A nanobody against a bacterial nucleoside phosphorylase domain-containing protein

Our target is a bacterial nucleoside phosphorylase domain-containing protein, possibly just one domain of it: MVQGIPLTGIIIATDLEAEPFIKALKMQEIEDRPFPVYGCDNIFLSISGIGKANAAMATAYMCSKFDPKWIMNLGAAGATQASRELGDIYHIEKVIEPDRPHPASGTPYVQIPDVLPGFKKAVLATQDRAVDDIETFRQIAPLADLVDMEGASVVQASKRFGKRCLLFKFVSDTPIHAGQRELIMEHVKHYGAPFCEFISNEVIPVLAPRNDKKRCYVLI

Our binder starts as this nanobody: QVQLQESGGGLVQAGGSLRLSCAASGFTISDATMGWYRQAPGKEREFVAAIFSDGVTVYADSVKGRFTISRDNAKNTVYLQMNSLKPEDTAVYYCAAHGLVDGVSSDYWGQGTQVTVSS

Modelled complex:
């Protein structure tokens, strides 16, 4: 590692969500086990797989193997209110786990990520069961603005390793789209590109130094 | 009530320096993430720098090495030292905070201070 240049570890659940970043940042695959890891300059990206266990293990691996200063979880999320617009981008200020109630109180566990001012904010609910029906959206809506399957566990794992963790999500679906898996995947493909542009232009430069020679012409 | 008041803007020649101040009231800055943003005419607001509650700092690439964010917790004030100023740095500079006040997590903004860099 170059002294004084912060290293960023990006955790993304699926190939579909990761592809725009890998292409835009011209990243090269450097490992494929235990998780696919792509690298470019001072940025590493791992494709974790869906769900809390996968995301937590990939985050722990990233922290142990590469010792980044920053962890960032990126991906799609469902909005709990139909009035939210597809493609809208949110910085997560709080994560709850509806499927993991505290044994004593019955209230969901809470994970608090690092938060920068100046971005649109949302509360995220993370659970292992996909939210694909209107009743589940309705149950979560009083608690959170967005739903996903990874965010809470990335925050939790990052804290175990003493790493700062930023979460950004874009809206791929709302209750109107419940159960429409192929349409939602089309949204992820369509809105994933503008999301990648936003993160690359507005967030990554904050965390990682710019290299004018080019981001990914340098091997590991 | 949370308030952020910026000061220290003005007109400066290219290559010059300015120091912006942001006096905060209604919360303790060491419990918050404090930041600076700027907005040039006809452009969207852009991130400049932030300082986290534990003192770690981050910078936009365009200002890295020229600008320094700092704070004085005793004065509840955040600073932006701007060196080697360029005409492209001309903007209204806003102080921003993200923190928890009365149990509510929120962003807070100052009114802005104009910085103009002449060539």
């Amino acid at each position: 590692m170059v002294q004084g240049i912060p290293l960023t570890g990006i955790i993304i659940a699926t190939d579909l969500e990761a592809e725009p970043f890998i292409k835009a940042l011209k990243m090269q695959e450097i490992e494929d086990r235990p998780f696919p890891v792509y690298g470019c300059d001072n940025i590493f990206l791992s494709i974790s797989g869906i769900g809390k266990a996968n995301a937590a293990m990939a985050t722990a691996y990233m922290c142990s193997k590469f010792d980044p200063k920053w962890i960032m979880n990126l991906g799609a999320a469902g909005a709990t209110q139909a009035s939210r617009e597809l493609g809208d981008i949110y910085h997560i200020e709080k994560v709850i786990e509806p499927d993991r109630p505290h044994p004593a109180s019955g209230t969901p566990y809470v994970q608090i990520p690092d938060v920068l001012p100046g971005f649109k904010k949302a509360v995220l609910a993370t659970q292992d069961r996909a939210v694909d029906d209107i009743e589940t959206f309705r149950q979560i809506a009083p608690l959170a603005d967005l739903v996903d399957m990874e965010g809470a566990s990335v925050v939790q794992a990052s804290k175990r390793f003493g790493k700062r963790c930023l979460l950004f999500k874009f809206v791929s679906d709302t209750p109107i789209h419940a159960g429409q898996r192929e349409l939602i995947m089309e949204h992820v493909k369509h809105y994933g590109a503008p999301f990648c542009e936003f993160i690359s232009n507005e967030v990554i430069p904050v965390l990682a130094p710019r290299n004018d020679k080019k981001r990914c012409y340098v091997l590991i | 009530q949370v308030q952020l008041q910026e000061s220290g803007g003005g007109l400066v020649q290219a290559g010059g320096s300015l120091r912006l101040s942001c006096a905060a009231s209604g919360f303790t800055i060491s419990d918050a993430t404090m930041g600076w943003y700027r907005q040039a005419p006809g452009k969207e607001r852009e991130f400049v720098a932030a300082i986290f509650s534990d003192g770690v700092t981050v910078y936009a690439d365009s200002v890295k090495g020229r600008f320094t964010i700092s704070r004085d917790n005793a004065k509840n004030t955040v600073y932006l030292q701007m060196n080697s100023l360029k005409p492209e740095d001309t903007a209204v500079y806003y102080c921003a905070a993200h923190g928890l006040v009365d149990g509510v997590s929120s962003d807070y903004w100052g009114q802005g201070t104009q910085v103009t860099v002449s060539s």

The site centres on the target's loop from Asp114 to Phe119, together with Glu93 and Lys121. It also takes in Lys69, Trp70, Arg164 and the stretch from Pro205 to Arg210. Numbering is sequential along each chain, with no antibody scheme. Every structure and binding outcome here is computed rather than measured.

At the outset, the nanobody's Thr33, Tyr37, Ala96, His98 and Asp107 gather around the target's Pro117, while CDR2 covers Trp70 and Arg164. We build each mutant on the best design so far, the baseline, and compare the two.

We begin with V56Y, in CDR2, and the modelled interface improves. Valine only grazes the target's Arg164, whereas tyrosine lies against both Arg164 and Trp70. Its ring probably supplies reach and a flat face for those planar groups. Although the binder's Asp61 loses contact with the target's Pro205, Tyr56 joins the baseline.

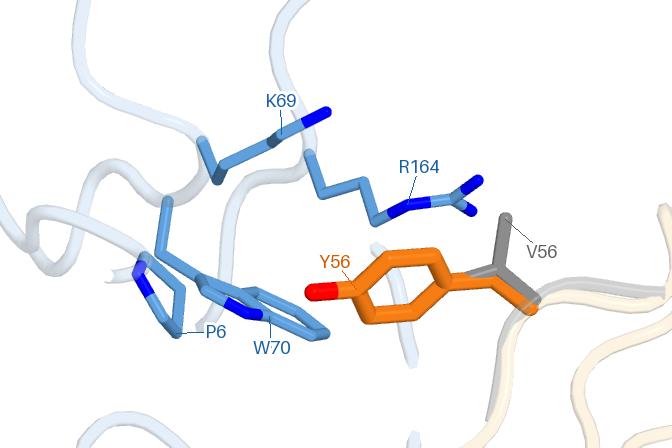
V56Y beside Lys69, Trp70 and Arg164, with the old side chain gray, the new one orange and target residues blue. These views use one predicted model apiece and draw its polar contacts as dashes; some don't hold up in repeat predictions, and the text doesn't count them.

With A96F, in CDR3, the modelled interface deteriorates sharply. Alanine's methyl rests against the target's Pro117, and the mutant cannot be placed reliably. There is probably no room for a ring, and we keep alanine.

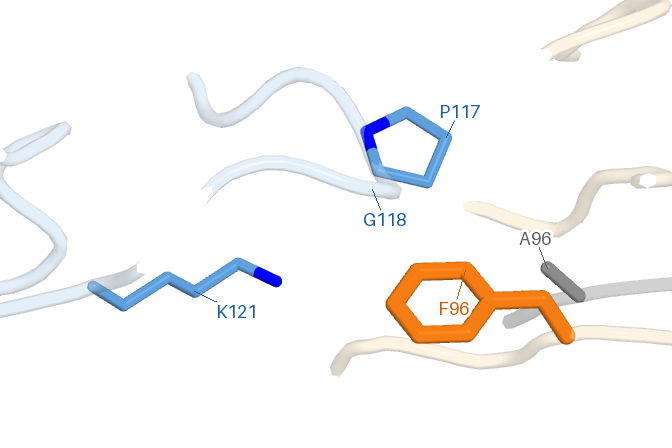
A96F near the target's Pro117, Gly118 and Lys121.

V58L, in CDR2, leaves the modelled interface about level. In this baseline valine touches the target's Val206, and leucine also reaches Trp70 and Leu207. The extra hydrophobic contact brings no evident benefit, so valine stays.

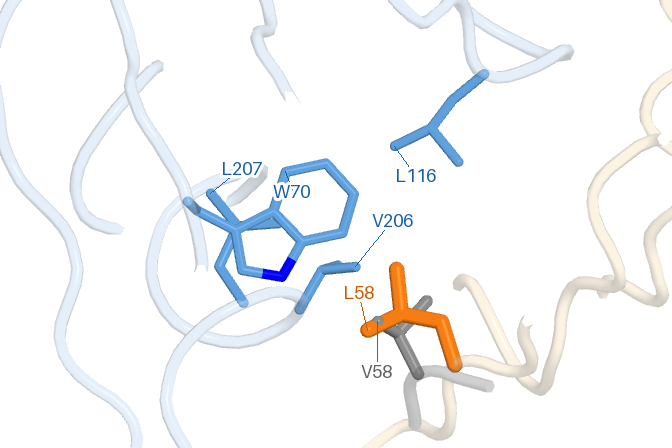
V58L among the target's Trp70, Leu116, Val206 and Leu207.

Next comes Y56I, and the modelled interface deteriorates greatly. Without the ring that meets the target's Trp70 and Arg164, no dependable binding pose emerges. Hydrophobicity alone seems insufficient, and tyrosine remains.

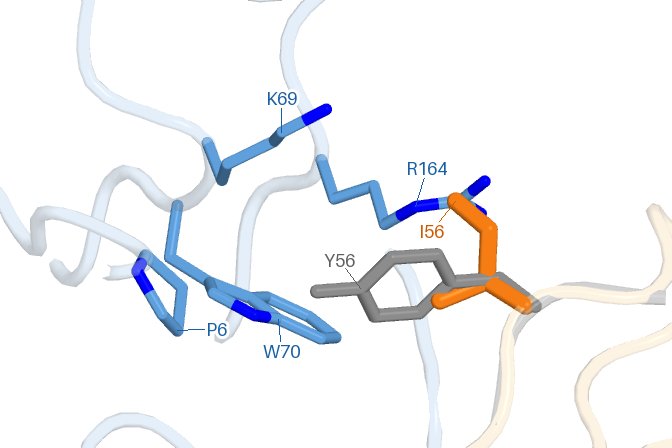
Y56I laid onto the baseline pose, near the target's Lys69, Trp70 and Arg164.

When we make D107N, in CDR3, the modelled interface deteriorates severely. Aspartate touches the target's Pro117, hydrogen-bonds to the Gly118 backbone and forms a salt bridge with Lys121. Asparagine is similar in size but neutral, and leaves the complex uncertain, suggesting that the charge matters. We retain aspartate.

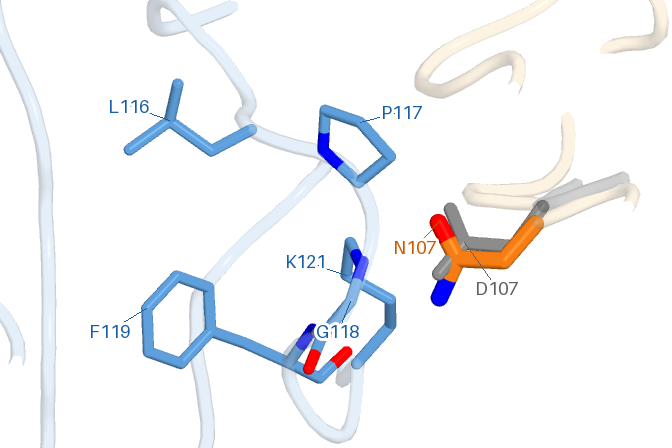
D107N laid onto the baseline pose, near the target's Pro117, Gly118 and Lys121.

For Y56T, the modelled interface deteriorates, and the mutant's placement is unclear. Threonine, like valine and isoleucine, branches close to the backbone and presumably cannot cover the target's Trp70 and Arg164 as tyrosine does. The baseline stands.

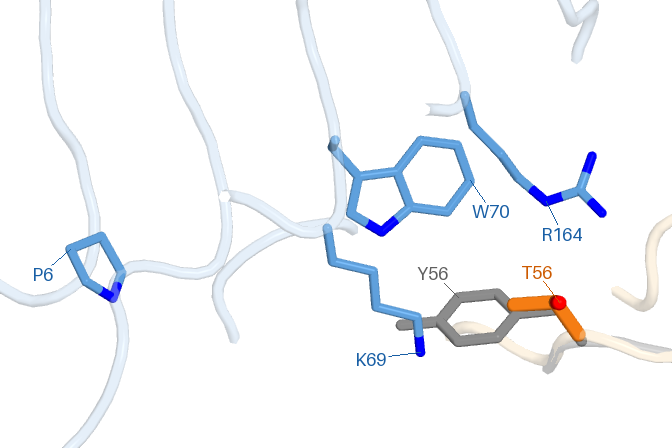
Y56T beside the target's Lys69, Trp70 and Arg164.

Now take H98L, in CDR3: the modelled interface deteriorates by a wide margin. Histidine nestles against the target's Glu93, Val115, Pro117 and Lys121, while leucine gives no trustworthy arrangement. A purely aliphatic side chain may suit this partly charged patch poorly, and we drop the change.

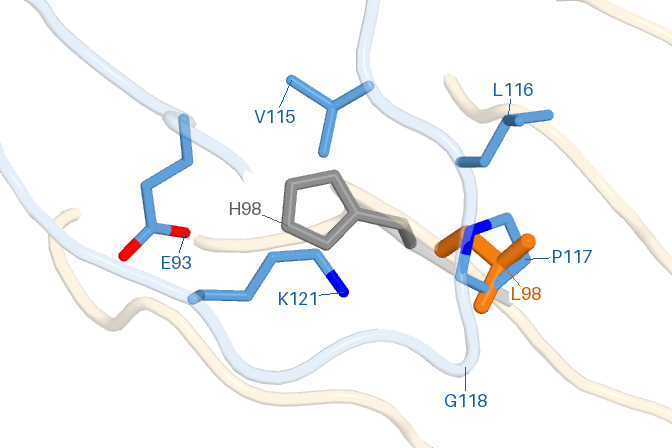
H98L laid onto the baseline pose, among the target's Glu93, Val115, Pro117 and Lys121.

At the same position, H98F makes the modelled interface deteriorate steeply. Phenylalanine keeps a flat ring, yet its contacts cannot be assigned with confidence. Like leucine, it offers no polar group to the target's Glu93 and Lys121, which may be their shared problem. Histidine stays in the baseline.

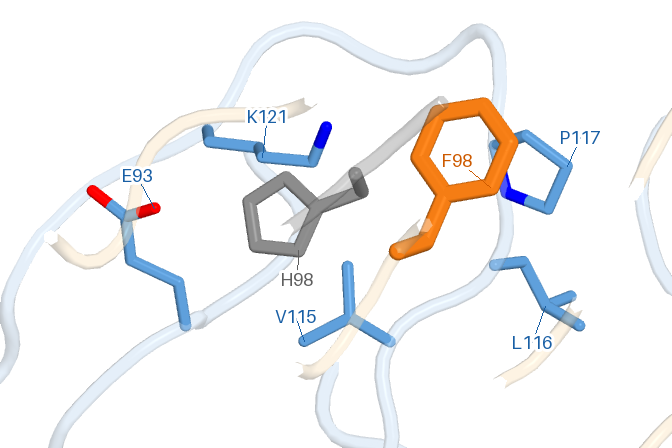
H98F among the target's Glu93, Val115, Pro117 and Lys121.

Turning to I29F, in CDR1, we see the modelled interface improve. Neither residue touches the target consistently, and the binder's Ser105 loses its hydrogen bond to the target's Glu93, so the contacts don't explain the gain. Phenylalanine might help shape CDR1 from within. We carry it forward.

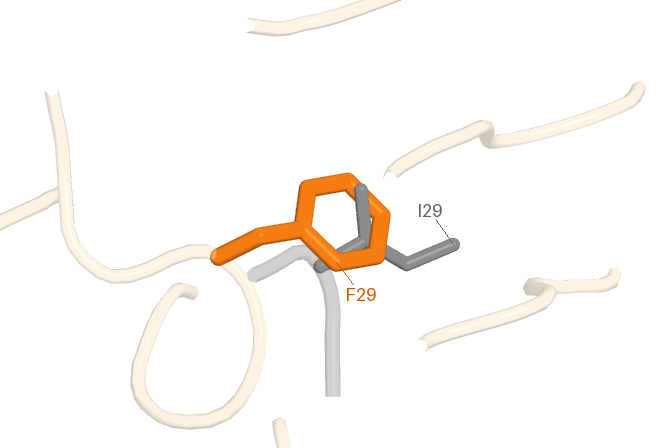
I29F, with no target residue close enough to draw.

We repeat Y56I on this baseline, and the modelled interface deteriorates. Here we can see what is lost: tyrosine spans the target's Lys69, Trp70 and Arg164, while isoleucine reaches only Arg164. The binder's Val58 picks up contact with Trp70, apparently too little to compensate, so we keep tyrosine.

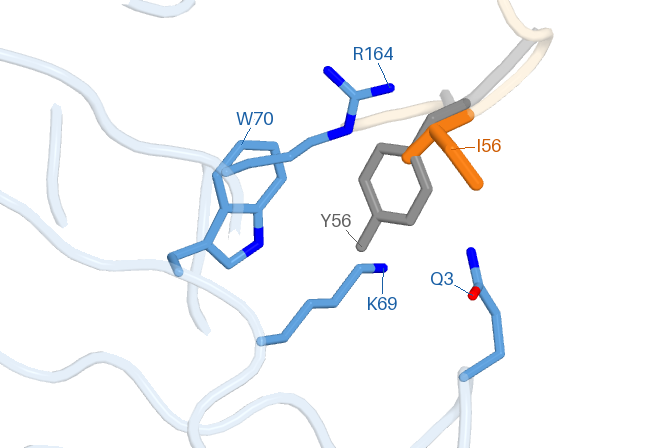
Y56I near the target's Lys69, Trp70 and Arg164.

Revisiting V58L, we find the modelled interface essentially unchanged. Leucine adds the target's Trp70 to the existing Val206 contact, but either side chain seems adequate for this hydrophobic spot. Valine remains.

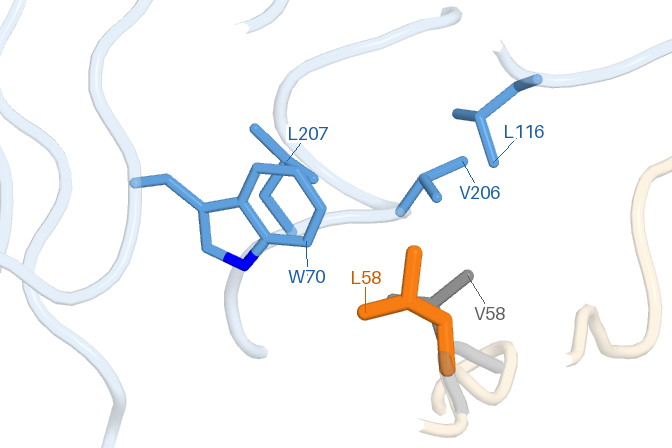
V58L beside the target's Trp70, Leu116, Val206 and Leu207.

Next door in CDR2, with Y59N, the modelled interface holds about steady. Both residues merely brush the target's Pro205 and Val206, which may explain the tolerance. The binder's Asp61 slips away from the target's Pro209 at little apparent cost. We don't adopt the change.

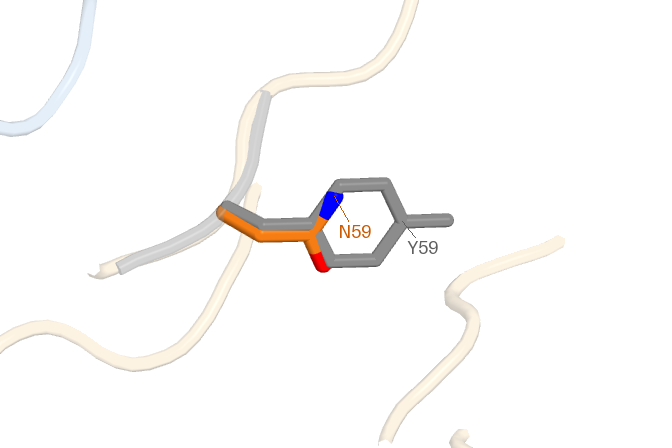
Y59N, with no target residue within drawing range.

D54E, also in CDR2, causes the modelled interface to deteriorate sharply. Aspartate forms a salt bridge with the target's Arg164. Glutamate preserves the charge, yet no convincing complex results. Its extra methylene may misplace the carboxylate, a reminder that a conservative change can be costly. Aspartate stays.

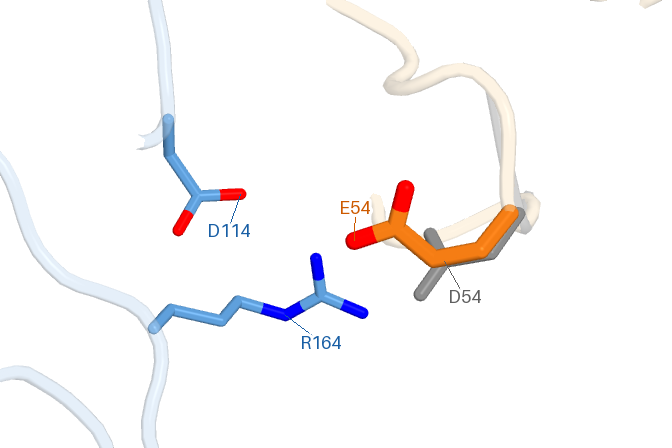
D54E laid onto the baseline pose, near the target's Asp114 and Arg164.

With T33L, in CDR1, the modelled interface deteriorates greatly. Threonine sits against the target's Pro117 and hydrogen-bonds to the Val115 backbone, whereas the mutant has no well-defined pose. Leucine removes the hydroxyl and adds bulk that may crowd the target's loop. We keep threonine.

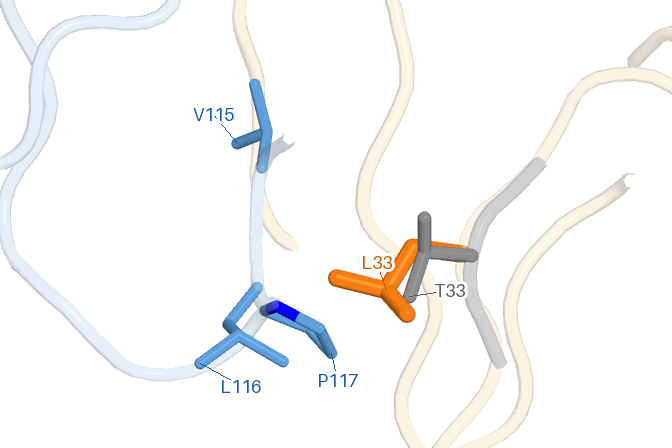
T33L laid onto the baseline pose, by the target's Val115, Leu116 and Pro117.

Back in CDR3, we try H98Y, and the modelled interface improves. In this baseline histidine hydrogen-bonds to the target's Glu93 and also touches Val115, Pro117 and Lys121. Tyrosine preserves all of that, and the binder's Val58 gains contact with the target's Trp70. Recalling leucine and phenylalanine, though they were tried on an earlier baseline, we can infer that this position prefers a ring able to hydrogen-bond. Tyr98 enters the baseline.

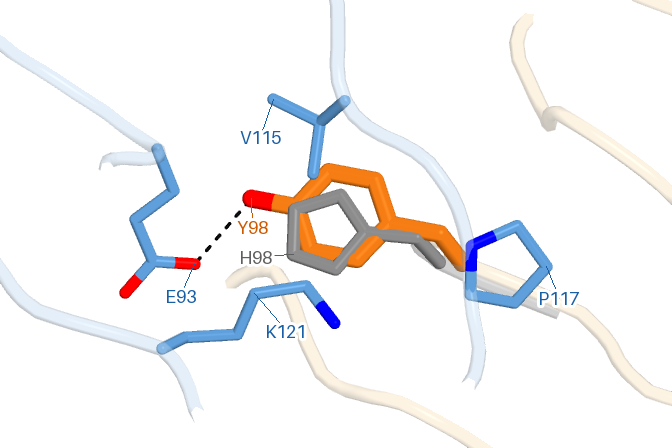
H98Y among the target's Glu93, Val115, Pro117 and Lys121.

One residue along, G99A improves the modelled interface. Neither glycine nor alanine makes lasting contact with the target. Elsewhere, the binder's Tyr56 gains a hydrogen bond to the target's Trp70, while its Thr33 loses the one to the target's Val115 backbone. Alanine may stiffen CDR3 and subtly reseat the nanobody, though the contacts don't establish that. We adopt it.

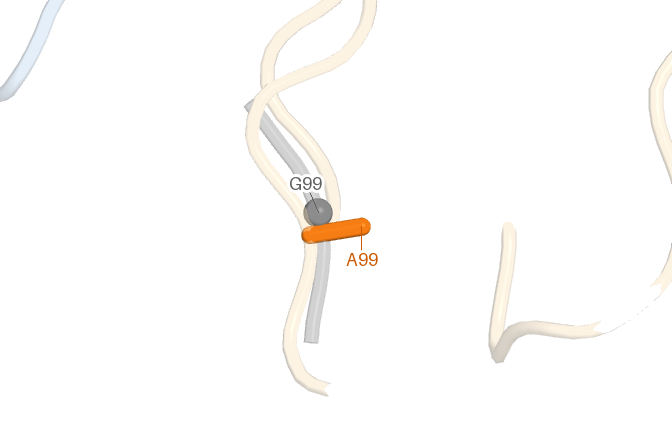
G99A, with no target residue near enough to show.

For F52V, in CDR2, the modelled interface deteriorates severely. Phenylalanine lies across the target's Trp70 and Leu116, and with valine the prediction settles on no reliable placement. The shorter side chain probably leaves a hydrophobic gap, so phenylalanine remains.

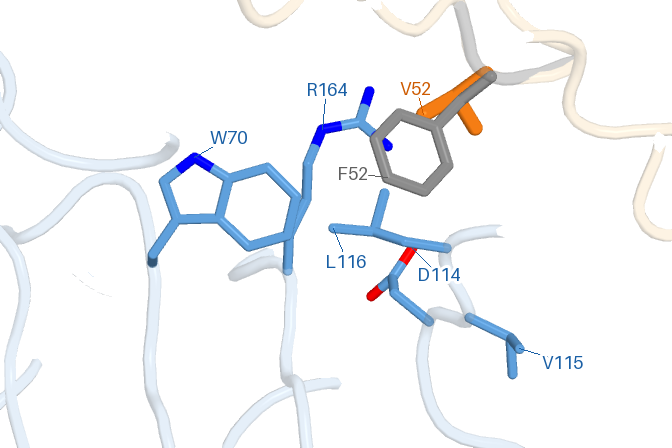
F52V near the target's Trp70, Leu116 and Arg164.

The best design overall carries I29F/V56Y/H98Y/G99A. Its modelled interface improves greatly on the starting one and is predicted with confidence.

Here is its sequence: QVQLQESGGGLVQAGGSLRLSCAASGFTFSDATMGWYRQAPGKEREFVAAIFSDGYTVYADSVKGRFTISRDNAKNTVYLQMNSLKPEDTAVYYCAAYALVDGVSSDYWGQGTQVTVSS

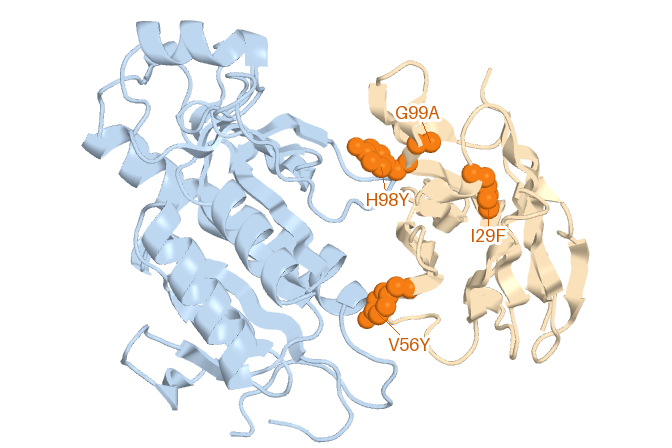
The whole final complex, with the target pale blue, the binder pale orange and the side chains that differ from the start as orange spheres.

So what does this target want from a binder? Around its Pro117 and Gly118, the predictions favor a close fit from the binder's compact Thr33 and Ala96. Framework residues Tyr37 and Trp109 also meet this loop, although no mutant tests them. Facing the target's Glu93 and Lys121, the predictions favor a hydrogen-bonding ring at binder position 98, preferably tyrosine, and the negative charge of Asp107.

Toward the target's Trp70 and Arg164, they favor the binder's aromatic Phe52 and Tyr56, with the short acid Asp54 supplying a salt bridge. Binder position 58 accepts valine or leucine, and 59 accepts tyrosine or asparagine. Away from direct contact, Phe29 and Ala99 are preferred, perhaps for their effect on loop shape.

Finally, the predictions argue against bulk at binder positions 33 and 96, purely nonpolar side chains at 98, neutralizing 107, lengthening 54, and trading the rings at 52 or 56 for small branched residues.